Side-chain changes in a minibinder against a Vibrio DMP19 family protein

An arginine projects from an otherwise largely hydrophobic stretch of loop in the target, a DMP19 family protein from Vibrio nigripulchritudo. This loop and the helical surface that follows it form the site for a helical minibinder of 94 residues. All structures here are computed, and every effect on binding reflects a prediction of the interface, with no measurement behind it.

Target sequence: MSFVSSKASADSMEDLIRRLYTKEESLGFHSLSDVEKNIVVVSSTLYAIDNGGLTDLCVNYSGKYINIAPKSFSAVGALEAAELLTKFVQWFGLVRPFKSRFLREAQFNFNYTRRSNEFDALDEEWDSSKLRIENYLEQYIDSCYHKY

Starting binder sequence: MLELLIAFFARALVRNFQGSEEIGREAAEQLRREARAVRRAPNPDERQLAVLRALLIVADAYERATPGERAAIERDAQEGADEYERRVEEAERR

A model of the two together, with the target as the first chain:
């Protein structure tokens, strides 16, 4: 999936995101600035959903940031996606999704057994919506990160 | 550390069934059995099953609660989950 409309711009943004993933892995999420955190959370969440829908966020390590994802999507301007992710977090019900993949997978299995129709509707709404997240992310990077 | 999470859930249930303390105490005893199952689990799959059963016990008790009791259970269970995650993060940083 391309994050930008031009090849040169796509290579630059892809390189930045890759560097931020490396920084997050080696130095920890806390080492990232607020802007860097938003970029990492939005891009990794988008990648996960493109790979396996909302289910990917429930059962894989890609879902460790879903509690703050609505805030990050709001920050980049993707408000419709942020609203959907808020509903997705709320779908877990009793307690918010755990950062632990093992606990979050247990939460998913518990909730999906009881309320699969609600989950499937959210997953389909995400898939059928024109959310334009890549455009918002590109504009956010250009305006907030690449200054000067 | 999963036993701690389950103990926090048991406490949330015991504290918040004001008009029906027996429901909270019964659920908490079931949760203590699941905490022991977590301790004895031979592998991650069995450990996850014990967590699943604990979630089912909490959900069943929750659905038998009044609306006021439900709000209090949600609050205390979330506080317990947050404390659990703080302790896990502290242990991982050491």
């Amino acid at each position: 999936m391309s994050f930008v409309s031009s090849k040169a711009s796509a290579d630059s943004m892809e390189d930045l995101i890759r560097r931020l993933y490396t920084k997050e892995e080696s130095l920890g999420f806390h080492s990232l600035s607020d802007v860097e955190k938003n970029i990492v959370v939005v891009s990794s969440t988008l990648y996960a959903i493109d790979n396996g829908g909302l289910t990917d966020l429930c059962v894989n390590y890609s879902g460790k940031y879903i509690n703050i994802a609505p805030k990050s999507f709001s920050a980049v301007g993707a408000l419709e996606a942020a609203e959907l992710l808020t509903k997705f977090v709320q779908w877990f019900g009793l307690v918010r999704p755990f950062k632990s993949r093992f606990l979050r997978e247990a939460q998913f299995n518990f909730n999906y057994t009881r309320r699969s129709n609600e989950f499937d509707a959210l997953d389909e709404e995400w898939d059928s919506s024109k959310l334009r997240i890549e455009n918002y992310l590109e504009q956010y990077i250009d305006s907030c990160y690449h200054k000067y | 550390m999963l036993e701690l999470l389950i103990a926090f859930f048991a406490r949330a249930l015991v504290r918040n069934f004001q008009g029906s303390e027996e429901i909270g105490r019964e659920a908490a005893e079931q949760l203590r059995r699941e905490a022991r199952a977590v301790r004895r689990a031979p592998n991650p799959d069995e450990r996850q099953l014990a967590v699943l059963r604990a979630l089912l016990i909490v959900a069943d008790a929750y659905e038998r609660a009044t609306p006021g009791e439900r709000a209090a259970i949600e609050r205390d269970a979330q506080e317990g989950a947050d404390e659990y995650e703080r302790r896990v993060e502290e242990a991982e940083r050491r």

Residues cited with numbers of 94 and above belong to the target, and all others, including every mutation, to the binder. In the starting model, binder helix 1 lays L2 and L5 against target L103, with L5 also reaching F98. Helix 3 covers target F102, A106, Q107 and F110. Helix 4 follows the target loop, where D82 pairs with R96 and E89 with K99. Each variant is made from and compared with the working design, the best so far, which is initially the starting sequence.

The variant F9->I/L55->F/Q78->N leaves computed binding about level. F55 keeps the leucine's contacts with Q107 and F110 and adds A106, while I9 gives up the phenylalanine's glancing touch on V95. The shorter N78 no longer rests against V95 and R96, but hydrogen bonds to the backbone of both L94 and R96. Gains and losses may offset one another, and the mutations are not kept.

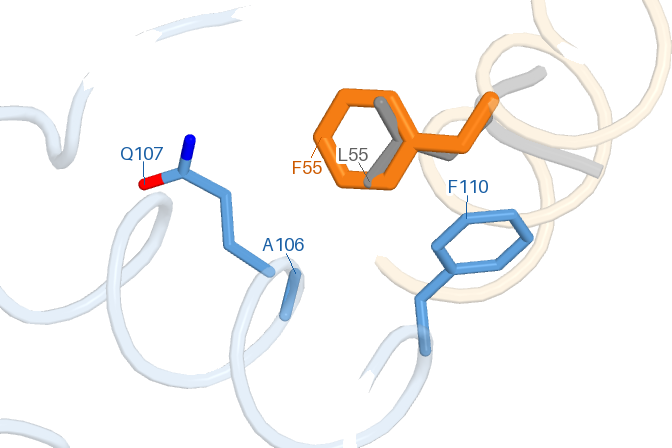
L55->F beside target A106, Q107 and F110, with the old side chain in gray, the new one in orange and target residues in blue. In every panel, a dashed line is a polar contact in that particular model; a bond that most other predictions lack is treated as absent in the text.

With A77->L, the modelled interface improves. Like the alanine, the leucine on helix 4 only grazes V95, so its own contacts do not explain the result. Elsewhere, F9 settles against V95 as Q78 leaves it, and R47 meets F102. The larger side chain may help indirectly by adjusting how the helices sit. L77 enters the working design.

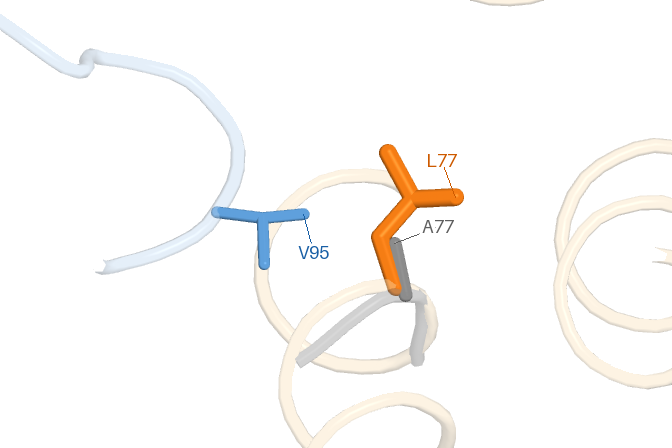
A77->L with target V95.

Q48->I/E89->Y/R93->H is expected to hurt, and the binder can no longer be placed with confidence. Q48 lay against F102 and A106, E89 formed a salt bridge with K99, and R93 had no lasting target contact. Losing the charge pair or putting a beta-branched residue into helix 3 could each be costly, but the effects cannot be separated. The variant is dropped.

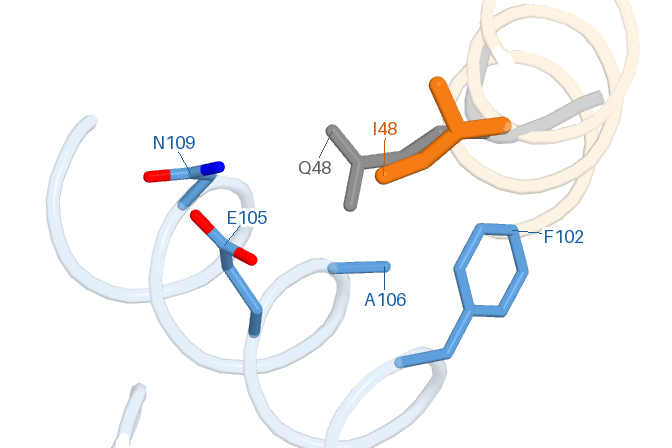
Q48->I near target F102, E105, A106 and N109.

L5->E brings a large predicted loss and is discarded. The leucine sat against F98 and L103, whereas the glutamate variant has no reliable bound position. A carboxylate between these nonpolar groups would probably shed water without finding a partner to compensate.

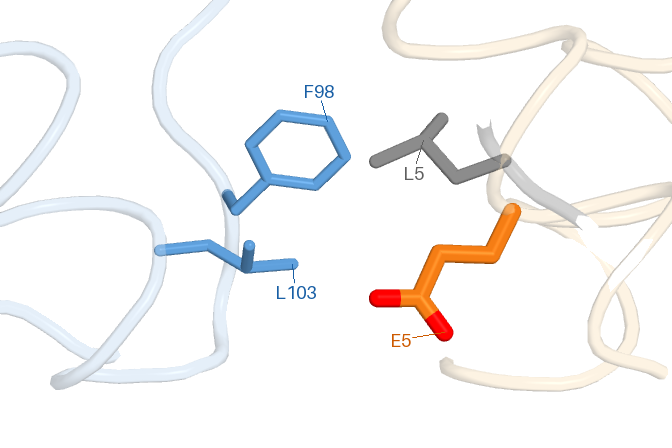
L5->E near target F98 and L103, with the variant laid onto the earlier design's pose.

Computed binding falls sharply with L77->F, and the placement becomes uncertain. The leucine only brushed V95, so a lost contact is an unlikely cause. More plausibly, the space accommodates alanine or leucine but not a broad, rigid ring. L77 stays.

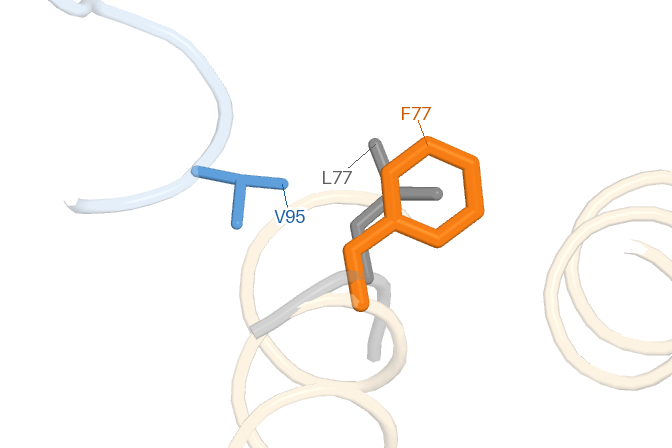
L77->F near target V95, with the variant laid onto the earlier design's pose.

Y84->P is expected to be a far weaker binder. The tyrosine leaned on L103, and no dependable complex emerges without it. Proline removes the ring and also lacks the backbone NH needed for helical hydrogen bonding, so both the contact and helix 4 may suffer. It is not adopted.

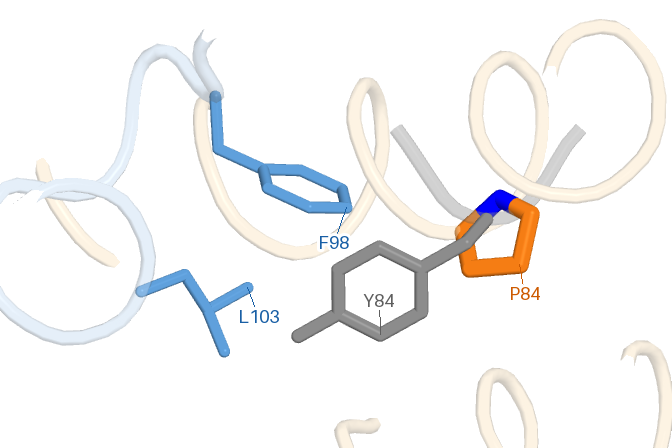
Y84->P near target F98 and L103, with the variant laid onto the earlier design's pose.

The modelled interface deteriorates greatly with Y84->Q, again leaving the binder's position unresolved. Glutamine is comfortable in a helix, so backbone disruption is not needed to account for a loss here. The two substitutions together suggest that the tyrosine's broad surface against L103 matters, and Y84 is retained.

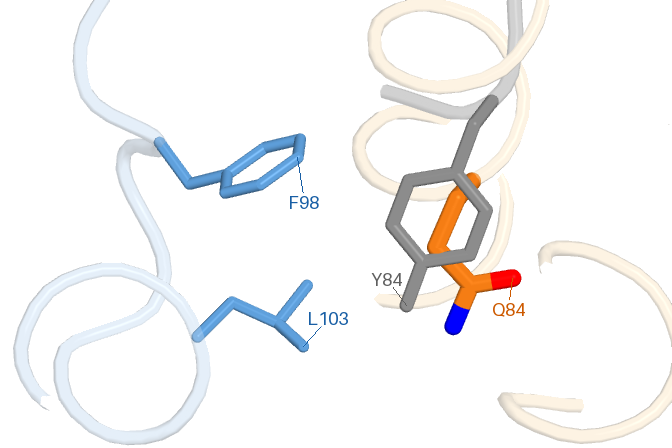
Y84->Q with target F98 and L103.

For E34->D/V38->L/Q78->D, computed binding goes down and no trustworthy arrangement is found. E34 and V38, on helix 2, had no persistent contact with the target. Q78 rested on R96 and hydrogen bonded to its backbone. Aspartate is shorter, lacks the amide donor and favors helices less, but the helix 2 changes could also disturb the fold. None is carried forward.

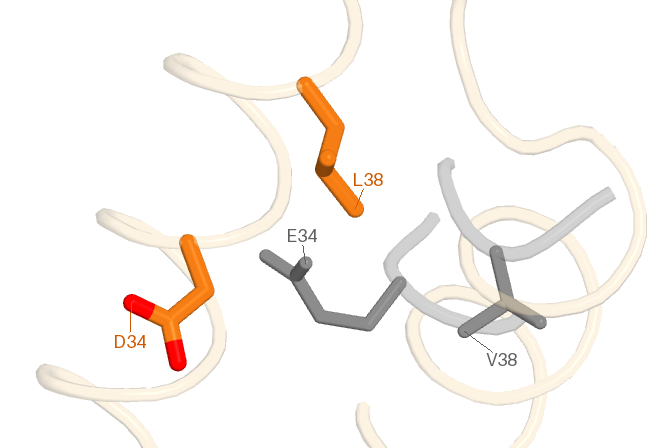
E34->D and V38->L, with the variant laid onto the earlier design's pose and no target residue close enough to be drawn.

L52->E gives a predicted gain. The leucine touched A106 and F110, while the glutamate keeps A106, leaves F110 and hydrogen bonds to N109. Unlike position 5, this position has a polar partner within reach, which probably lets the carboxylate fit while the methylene groups cover the alanine. In addition, L55 contacts Q107, Y84 reaches F98, and the backbone hydrogen bond from Q78 moves from R96 to L94. E52 joins the working design.

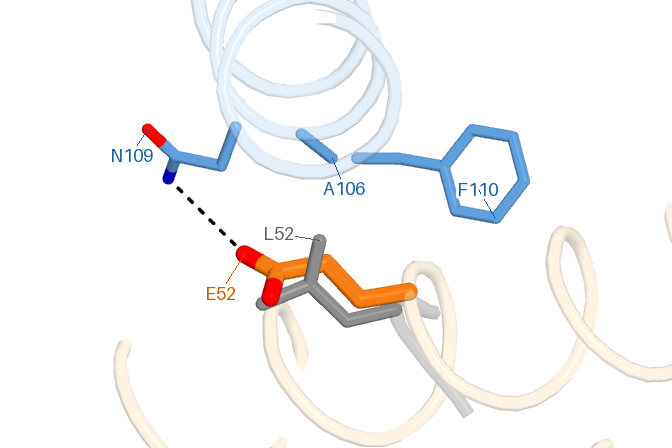
L52->E with target A106, N109 and F110.

F9->I on its own is expected to hurt badly, and is set aside. The phenylalanine now lies against V95, and the shorter isoleucine, which may not span the gap, yields no credible bound model. The same mutation was part of the neutral first variant, but there F9 scarcely met V95 and other mutations came with it. Its cost therefore seems to depend on the surrounding residues.

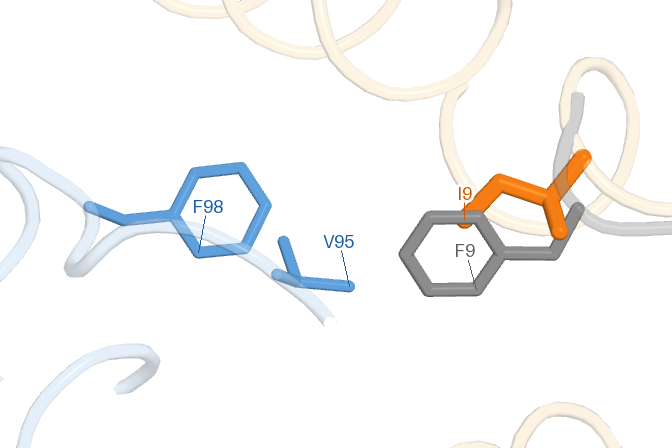
F9->I with target V95 and F98.

Computed binding goes up with A59->S. Serine sits against F110 just as alanine did, and its hydroxyl makes no identified bond to the target. The Q78 hydrogen bond returns from the L94 backbone to that of R96, while Y84 loses F98 and E85 loses a salt bridge with R96. These changes offer no clear reason for the gain. S59 is carried forward.

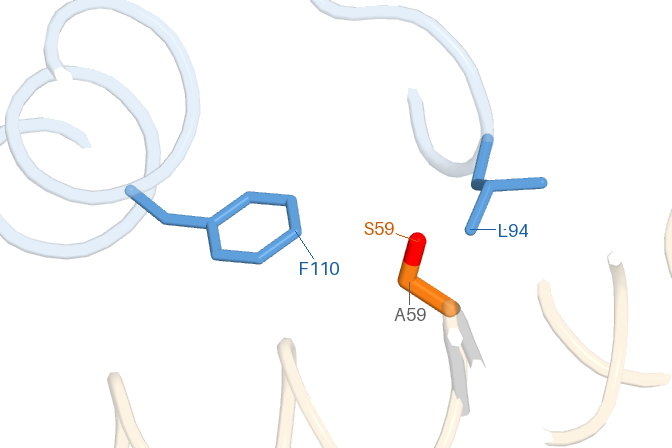
A59->S with target L94 and F110.

F9->M/L55->N/Y84->I produces a steep predicted loss, and the binder shifts on the target. Position 9 moves from V95 to F110, and position 84 from L103 to F98. N55 gives up the leucine's contact with Q107, lies against F110 and R114, and hydrogen bonds to R114 and the F110 backbone. Meanwhile, L2 leaves F102 and L103, and L5 leaves F98. The new polar bonds apparently cannot make up for the lost hydrophobic fit, though no single mutation can be blamed. The working design is unchanged.

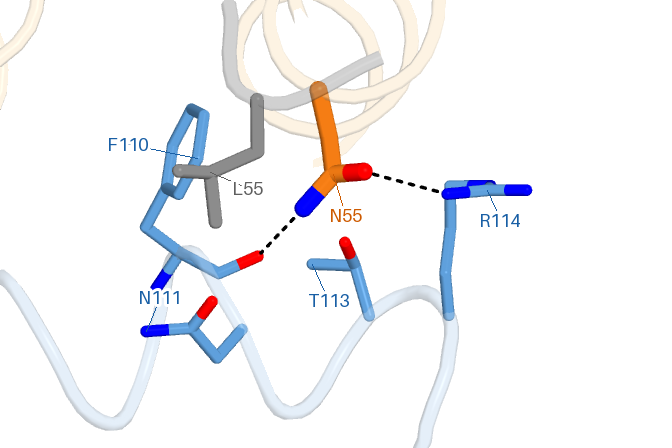
L55->N near target F110, N111, T113 and R114, with the old binder laid onto the new pose.

Q78->E makes no appreciable difference to computed binding. The side chain still lies along R96, but exchanges its backbone hydrogen bond for a salt bridge with the arginine. L55 gains V95, L77 gains L94 and Y84 regains F98, while E52 no longer rests against N109 and S59 parts from F110. The exchange appears to be roughly even, and Q78 remains.

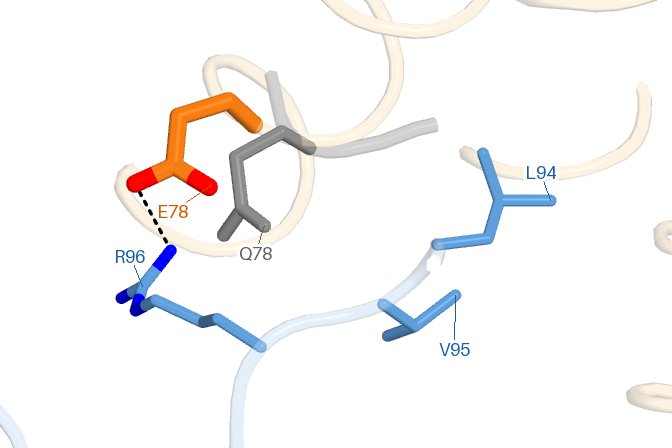
Q78->E with target L94, V95 and R96.

A41->S/Q48->M/Q78->E is expected to be a stronger binder. Position 41 lies in a loop and makes no stable target contact before or after. M48 covers F102, E105 and A106 as the glutamine did, without its hydrogen bonds to E105 and the F102 backbone. E78 again pairs with R96, with the same new contacts for L55, L77 and Y84, and S59 again leaves F110. Since Q78->E alone was neutral, the gain presumably involves one or both of the other mutations. A flexible, nonpolar methionine beside F102 and A106 is a plausible contributor, but is not tested alone. All three enter the working design.

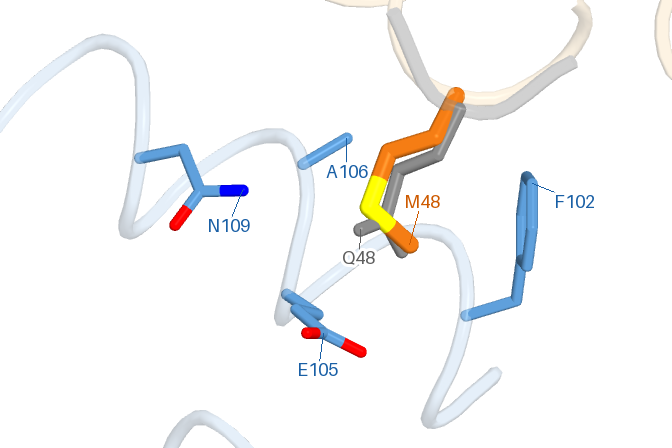
Q48->M with target F102, E105, A106 and N109.

With L5->I/L56->M/E85->P, the modelled interface deteriorates severely, and the binder has no well-defined placement. L5 contacted F98 and L103, and L56 contacted F110. E85 paired with R96, lay against F98 and K99, and hydrogen bonded to the K99 backbone. Proline cannot supply those polar bonds and may bend helix 4, making it the likeliest cause, although both leucine replacements could contribute. The variant is not kept.

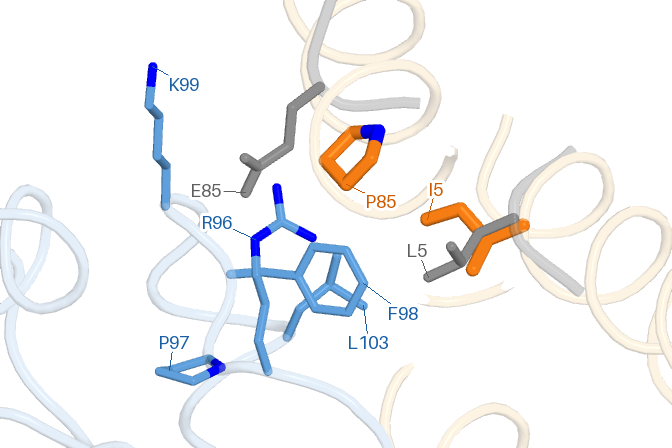
E85->P and L5->I near target R96, P97, F98, K99 and L103, with the variant laid onto the earlier design's pose.

The best design overall carries A41->S/Q48->M/L52->E/A59->S/L77->L as its substitutions at positions 41, 48, 52, 59 and 77, where leucine replaces the original alanine, together with Q78->E. It is predicted to bind far better than the start, and its interface is modelled with confidence.

Final binder sequence: MLELLIAFFARALVRNFQGSEEIGREAAEQLRREARAVRRSPNPDERMLAVERALLIVSDAYERATPGERAAIERDLEEGADEYERRVEEAERR

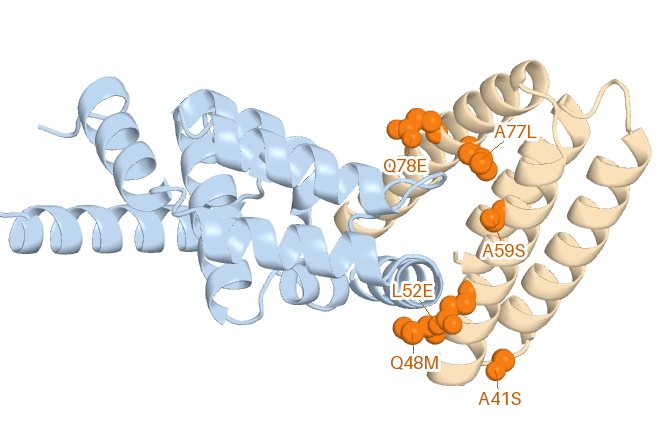
The final complex, with the target in pale blue, the binder in pale orange and side chains that differ from the start as orange spheres.

The predictions favor a binder that covers the target's hydrophobic patches and places polar groups where they have partners. L2, L5, A81 and Y84 cover F98 and L103 between them, and single mutations support a nonpolar residue at 5 and an aromatic one at 84. F9 suits V95, and a medium-sized leucine at 77 joins Y62 against L94. On helix 3, M48, V51, L55 and L56 provide nonpolar surface from F102 to F110, while glutamate at 52 reaches N109. Serine at 59 is favored for reasons that remain unclear. The acidic E78, D82 and E85 surround R96, although the charge at 78 brings no predicted gain alone. The models argue against a charge at 5, phenylalanine at 77, shortening F9 once it meets V95, replacing Y84, and proline within the contacting stretch of helix 4.